The chemical problem at this site on RecX, a regulatory protein from Pseudomonadaceae, was to bind a surface of helices and loops where a small nonpolar patch lay among arginines and acidic residues. A binder had to cover the patch while accommodating charges of both signs. The starting binder was a nanobody, numbered here sequentially rather than by an antibody scheme. All structures and outcomes were computed, and none was measured.

Target sequence: MSAVLDTPVAIRRTAMDLLARREHGRVELTRKLRQRGASDELIEPELDRLAEEGLLSEARYLESFIRYRSGSGYGPARIREELGQRGLARADIEQALRESEVDWAERMRDVWQRKFAGQRPQDRAAVPSRPDFSLTGASPWI

Starting nanobody: QVQLQESGGGLVQAGGSLRLSCAASGNPSSFINMGWYRQAPGKEREFVAAIIGSSYTSYADSVKGRFTISRDNAKNTVYLQMNSLKPEDTAVYYCASLGGAYWGQGTQVTVSS

Folding the sequences together gives this model.
Amino acid sequence: MSAVLDTPVAIRRTAMDLLARREHGRVELTRKLRQRGASDELIEPELDRLAEEGLLSEARYLESFIRYRSGSGYGPARIREELGQRGLARADIEQALRESEVDWAERMRDVWQRKFAGQRPQDRAAVPSRPDFSLTGASPWI
Amino acid sequence: QVQLQESGGGLVQAGGSLRLSCAASGNPSSFINMGWYRQAPGKEREFVAAIIGSSYTSYADSVKGRFTISRDNAKNTVYLQMNSLKPEDTAVYYCASLGGAYWGQGTQVTVSS
């Protein structure tokens, strides 16, 4: 049974619990709070405060997403599409891709070689085993 | 550029205590939200504790009341104080930025009965 999120304190606590699991973009975090019963009138000021405090950061979310997906063998075109679907601004996505230390040409060769050898580039031993970062990890129930 | 290094692991008797440290270097904004995870032999890596910003903490149910996460921003270091240790706490402990962009190499904690 879900608690009703009708106070700023309850909304902040819920948002902090979600952020303690992983980074979030603003759109995704808003959707999760709505699904738990919060109104936009109460959500927006709290997310503004969290962003001002640096606790909510789309820049860190972009960096984490890119590292996770590139380590899973996804190329920049797919990553760009997925981040756009999650409501991140195109300029921010392009900036984050430019700033990534991923050698995309090397990644493409690795993916191609693994498909030839029957291996998948999805091994991510250093990444937490949480479904939240899968292509379907934007599930509304999370 | 961003690097995380754990220390403080070791062998301890059940009921004992250890303090793990995670020294971070690189962009400070990458370390605002940090966590500890652990992986026992044959098990999946699991969440242990997180610290969000300066003081908001969250814990796995299995460690609540026994473990405390904290940070010293001047030293760019996150700590995990582990009290009342049980053999079930035996694992490699990792610190990480939340979201998994950066991970440490891990430190072994072994709790003997």

In the starting model, the binder's Ala50, Ile52, Tyr56 and Leu98 gathered around the target's Met16, Leu19 and Ala20. Binder Ile32 and Asn33 met the target loops, while Ala101 and Tyr102 lay against the helix bearing Glu63, Ser64 and Arg67. This design was the first lead.

## Mutant 1: S30E

S30E, in CDR1, left predicted affinity essentially unchanged. Binder Ser30 had only grazed the target's Arg60 and Glu63. Glutamate packed against Arg60 but also brought its negative charge near Glu63, so attraction and repulsion may have cancelled. The substitution was not retained.

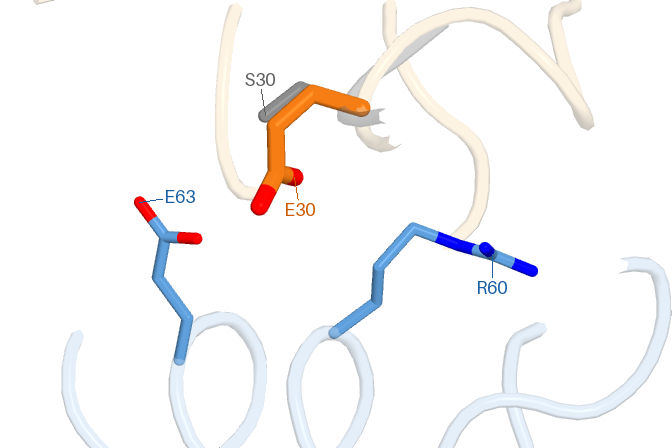
S30E beside target Arg60 and Glu63, with the old side chain in gray, the new one in orange and target residues in blue. These views use one predicted model apiece and draw its polar contacts as dashes; the discussion ignores those that don't recur across predictions.

## Mutant 2: N33L

Predicted affinity increased with N33L, also in CDR1. Asparagine had hydrogen-bonded to target Glu23 and the backbone of Leu55, whereas leucine packed on Ala20 and Arg22.

The pose shifted as well. Binder Tyr37 and Tyr56 gained hydrogen bonds to the backbones of target Arg21 and Arg13, respectively, and binder Leu98 moved from Ala20 to Glu23. Binder Ile32 left target Gly54, and Ile52 left Met16. Nonpolar packing in this new arrangement apparently outweighed the lost polar bonds, and the mutant became the current lead.

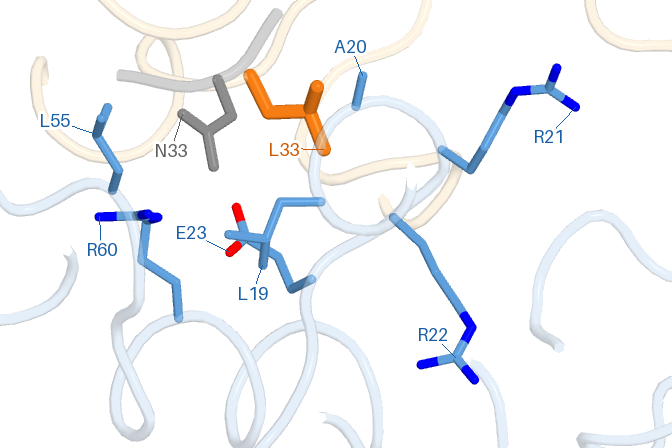
N33L among target residues including Ala20, Arg22, Glu23 and Leu55.

## Mutant 3: Y102D

With Y102D in CDR3, predicted affinity was far lower. The tyrosine had hydrogen-bonded to target Glu63 and packed on both Glu63 and Arg67. The mutant could not be placed reliably, but aspartate would remove the ring and put a carboxylate near Glu63, which could account for the loss.

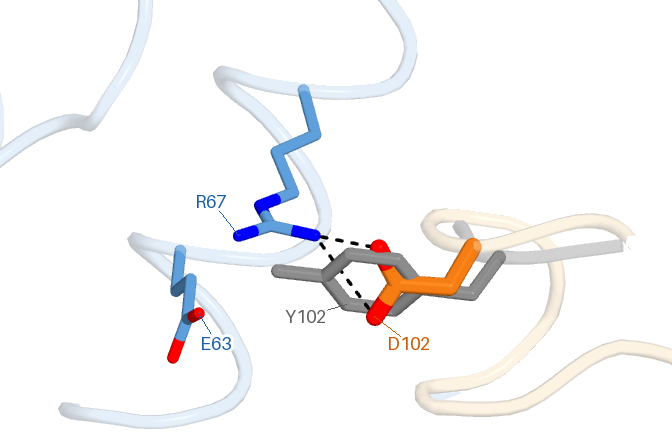
Y102D with target Glu63 and Arg67.

## Mutant 4: Y56R

The CDR2 substitution Y56R sharply decreased predicted affinity. Tyr56 had packed on target Met16 and hydrogen-bonded to Asp17 and the Arg13 backbone. No dependable binding mode emerged with arginine. Although it could in principle pair with Asp17, it probably replaced the ring's packing poorly and would add positive charge near target arginines.

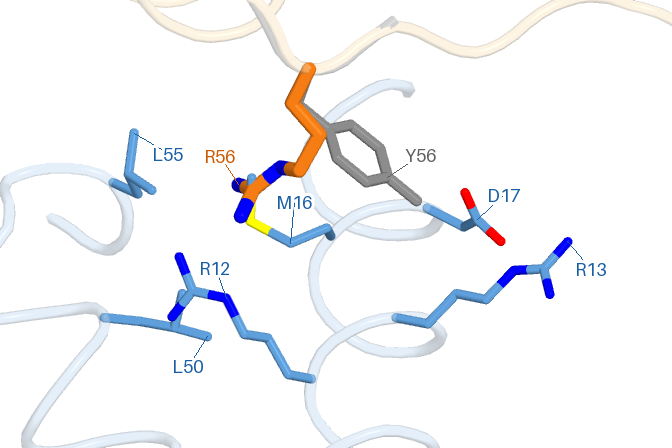
Y56R laid onto the earlier design's pose, near target Arg13, Met16 and Asp17.

## Mutant 5: S29D

Predicted affinity fell steeply with S29D in CDR1. Binder Ser29 had made only glancing contact with target Arg60, and the mutant's position on the target was uncertain. So faint a contact did not explain so large a loss.

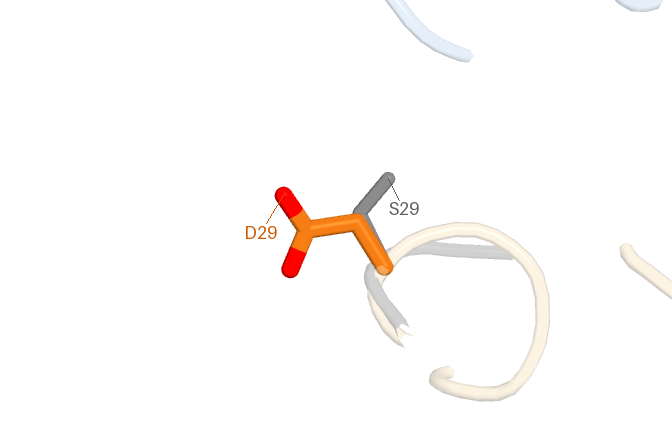
S29D laid onto the earlier design's pose, with no target residue close enough to be drawn.

## Mutant 6: S29W

S29W, at the same position, also gave a much lower predicted affinity. The serine's light touch on target Arg60 again gave way to an unresolved pose. Since both a small acid and a large aromatic were unfavorable, Ser29 may have supported the shape of CDR1, though the contacts could not establish this.

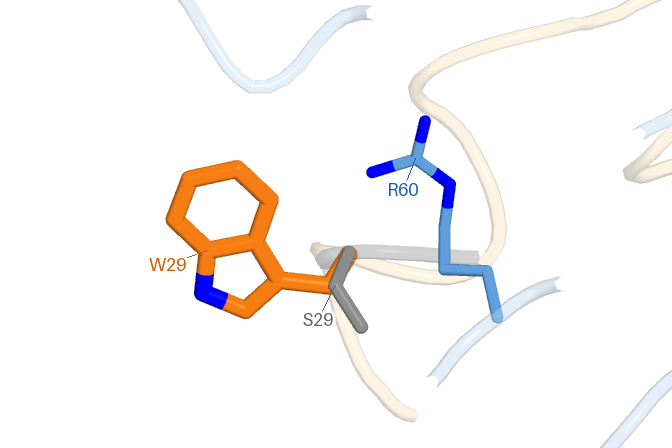
S29W laid onto the earlier design's pose, near target Arg60.

## Mutant 7: L98Y

For L98Y in CDR3, predicted affinity was lower than that of the current lead. Leucine had packed on target Glu23, Arg60 and Glu63. Tyrosine kept Glu23 and Arg60 but exchanged Glu63 for Ser64, and binder Tyr102 also lost its packing on Glu63. The larger ring may have disturbed the fit of CDR3 along this helix.

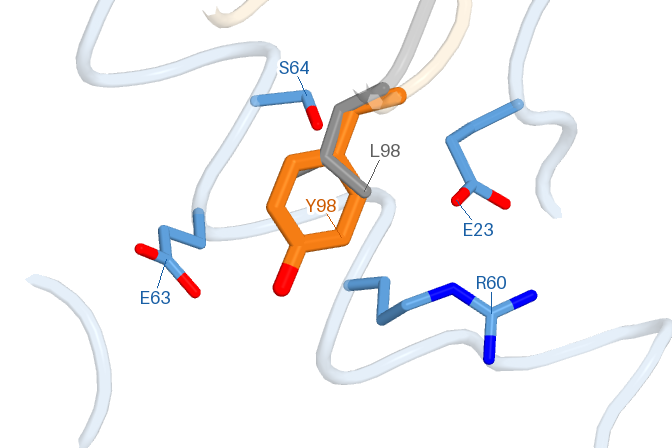
L98Y with target Glu23, Arg60, Glu63 and Ser64.

## Mutant 8: L33S, G99P and A101F

Combining L33S in CDR1 with G99P and A101F in CDR3 decreased predicted affinity. In the current lead, Leu33 had packed on target Ala20 and Arg22, Gly99 had brushed Arg21, Arg22 and Pro140, and Ala101 had packed on Ser64 with a backbone hydrogen bond to Arg67.

The mutant bound in a different pose. Its Ser33 hydrogen-bonded to target Trp112 and packed on Trp112 and Ile142, Pro99 skimmed Asp132, and Phe101 rested on Phe116. Neither the relocation nor the decrease could be assigned to one substitution, and none was kept.

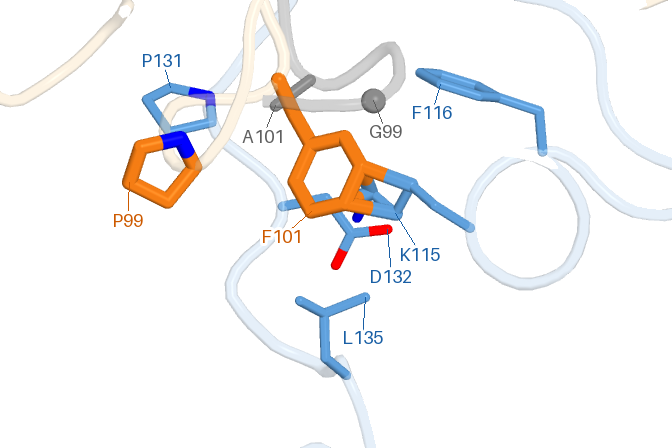
A101F and G99P, with the old binder laid onto the new pose, near target Phe116 and Asp132.

## Mutant 9: I52V

Predicted affinity was higher after I52V in CDR2. Isoleucine had packed on target Leu19 and Leu55, while valine, shorter by a methylene, packed on Met16 and Ala20. The gain seemed to reflect how the side chain sat in the nonpolar patch rather than its bulk. This mutant, carrying N33L and I52V, became the current lead.

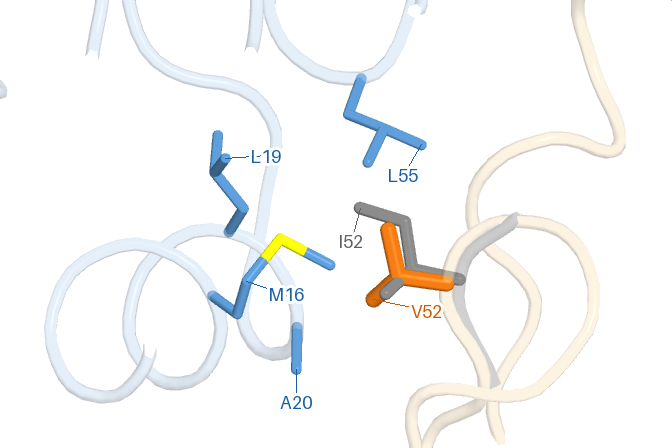
I52V with target Met16, Leu19, Ala20 and Leu55.

## Mutant 10: G100K

G100K in CDR3 made no appreciable difference to predicted affinity. Glycine had scarcely reached target Tyr68, and lysine packed against it. The position evidently had room for a long side chain, but the added contact brought no clear benefit and the current lead stood.

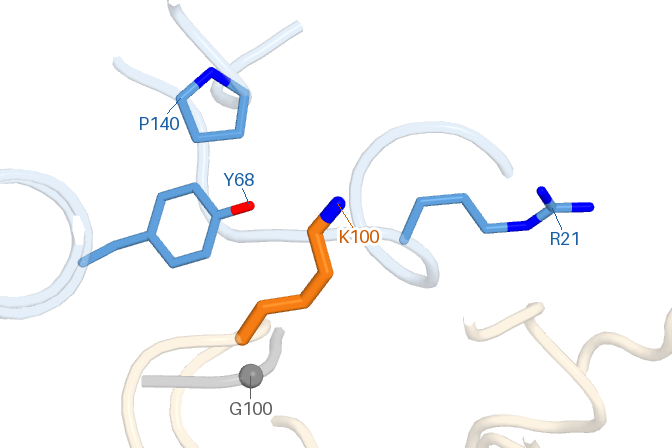
G100K with target Arg21, Tyr68 and Pro140.

## Mutant 11: G99F

A large decrease in predicted affinity followed G99F, also in CDR3. Gly99 had lain just within reach of target Arg21, Arg22 and Pro140, and the mutant yielded no trustworthy complex. A phenyl ring may have crowded the interface, or the loop may have needed glycine's backbone freedom.

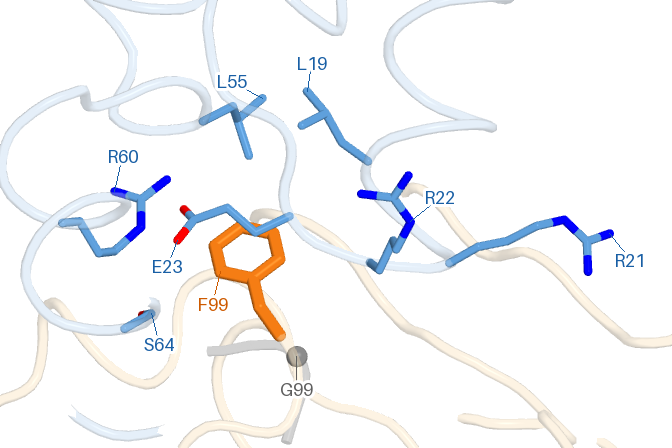
G99F among target residues including Arg21, Arg22, Glu23 and Arg60.

## Mutant 12: I32Y

I32Y in CDR1 lowered predicted affinity markedly. Isoleucine had packed on target Arg60, while the tyrosine mutant had no well-defined pose. The ring was plausibly too large for the space beside Arg60 and the target's Gly54–Leu55 loop.

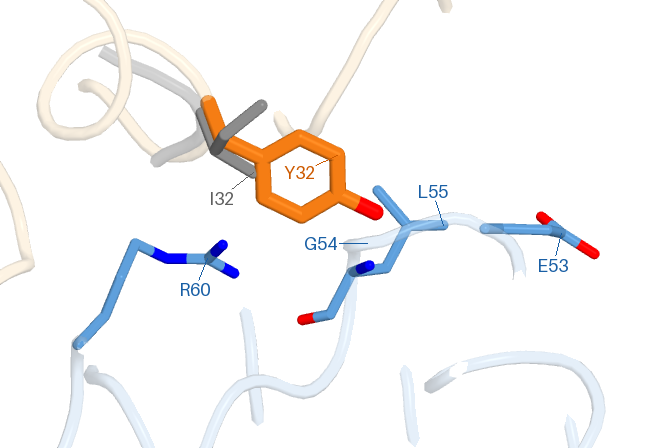
I32Y laid onto the earlier design's pose, near target Gly54, Leu55 and Arg60.

## Mutant 13: I32V, V52L and G100K

Together, I32V, V52L and G100K, spanning all three CDRs, increased predicted affinity. Val32 packed on target Arg60, as isoleucine had. Leu52 kept valine's contact with Met16 and traded Ala20 for Leu19 and Leu55. Lys100 lightly touched Arg21 as well as Tyr68, which glycine had also grazed.

Broader coverage of the nonpolar patch was a possible explanation, and G100K alone had been neutral, but the separate contributions were not resolved. All three substitutions joined N33L in the current lead.

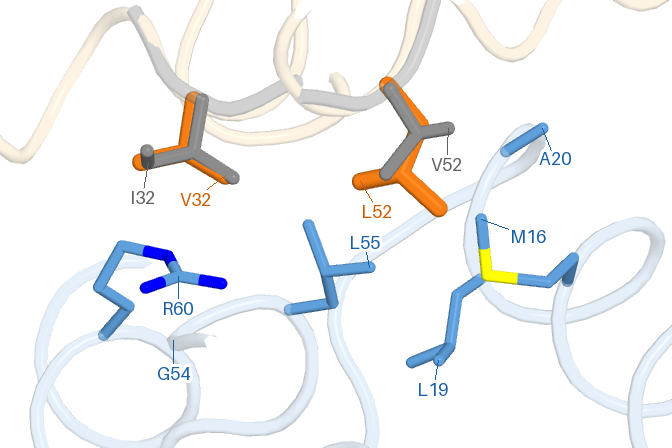
V52L and I32V with target residues including Met16, Leu19, Leu55 and Arg60.

## Mutant 14: V32F

Predicted affinity decreased with V32F in CDR1. Phenylalanine retained valine's packing on target Arg60 and extended to Gly54 and Leu55. Elsewhere, binder Tyr37 gained a hydrogen bond to the Arg21 backbone, Tyr56 packed on Ala20 and Lys100 on Tyr68, but Leu98 lost its backbone hydrogen bond to target Ser64. As with tyrosine at this position, the ring may have been too bulky, here gaining contacts at the expense of CDR3's fit. The current lead was unchanged.

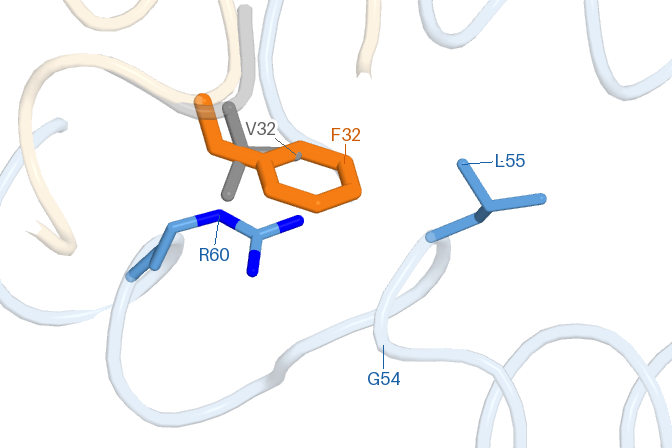
V32F with target Gly54, Leu55 and Arg60.

## Mutant 15: L52I

L52I in CDR2 gave a far lower predicted affinity. Leucine had packed on target Met16, Leu19 and Leu55, whereas its β-branched isomer packed on Leu19 and Ala20. Isoleucine had also missed Met16 in the N33L lead, where valine reached it, suggesting that this contact mattered. The contacts did not fully explain the size of the drop, since earlier leads had carried Ile52. Leucine was retained.

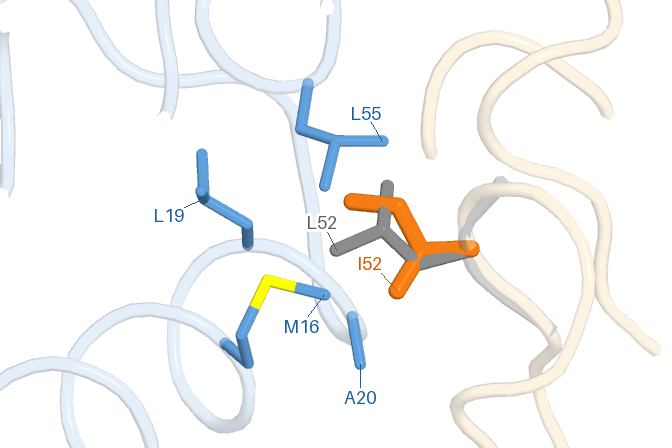
L52I with target Met16, Leu19, Ala20 and Leu55.

## The final design and the site's preferences

Mutant 13 was the best design overall, differing from the start by I32V, N33L, I52L and G100K. Its predicted affinity was far higher than the starting nanobody's, although confidence in the modelled interface was only moderate.

Final nanobody: QVQLQESGGGLVQAGGSLRLSCAASGNPSSFVLMGWYRQAPGKEREFVAAILGSSYTSYADSVKGRFTISRDNAKNTVYLQMNSLKPEDTAVYYCASLGKAYWGQGTQVTVSS

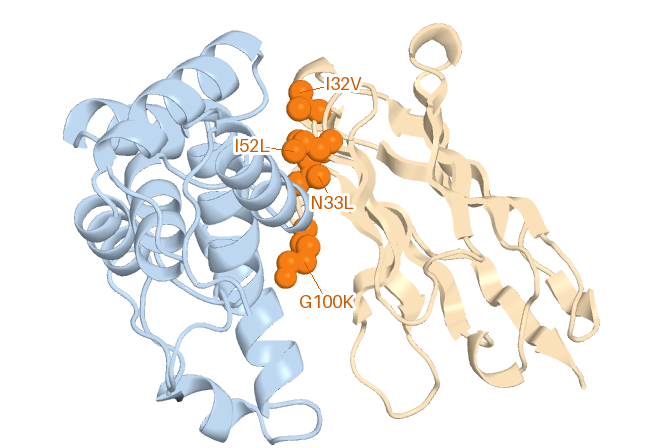
The final complex, with the target in pale blue, the binder in pale orange and side chains that differ from the start as orange spheres.

The predictions favored aliphatic side chains of the right shape over the target's nonpolar patch: binder Leu33 against Ala20 and Arg22, and Leu52 across Met16, Leu19 and Leu55. Binder Ala50 and Phe47 added packing on Ala20 and Arg21, though neither was varied. On either side, the models favored tyrosines that both packed and hydrogen-bonded, with Tyr56 at the target's Arg13, Met16 and Asp17, and Tyr102 at Glu63 and Arg67. Binder Leu98 and Ala101 contributed packing and backbone hydrogen bonds at Ser64 and Arg67, and position 32 suited valine or isoleucine against Arg60.

The predictions disfavored aromatic rings at binder positions 32, 98 and 99, the charged replacements tried for Tyr56 and Tyr102, aspartate or tryptophan in place of Ser29, and isoleucine at 52 in the final background. Glutamate at 30 and lysine at 100 were tolerated without a gain of their own. Despite its many charges, the site appeared to favor closely fitted nonpolar packing over added charge or bulk.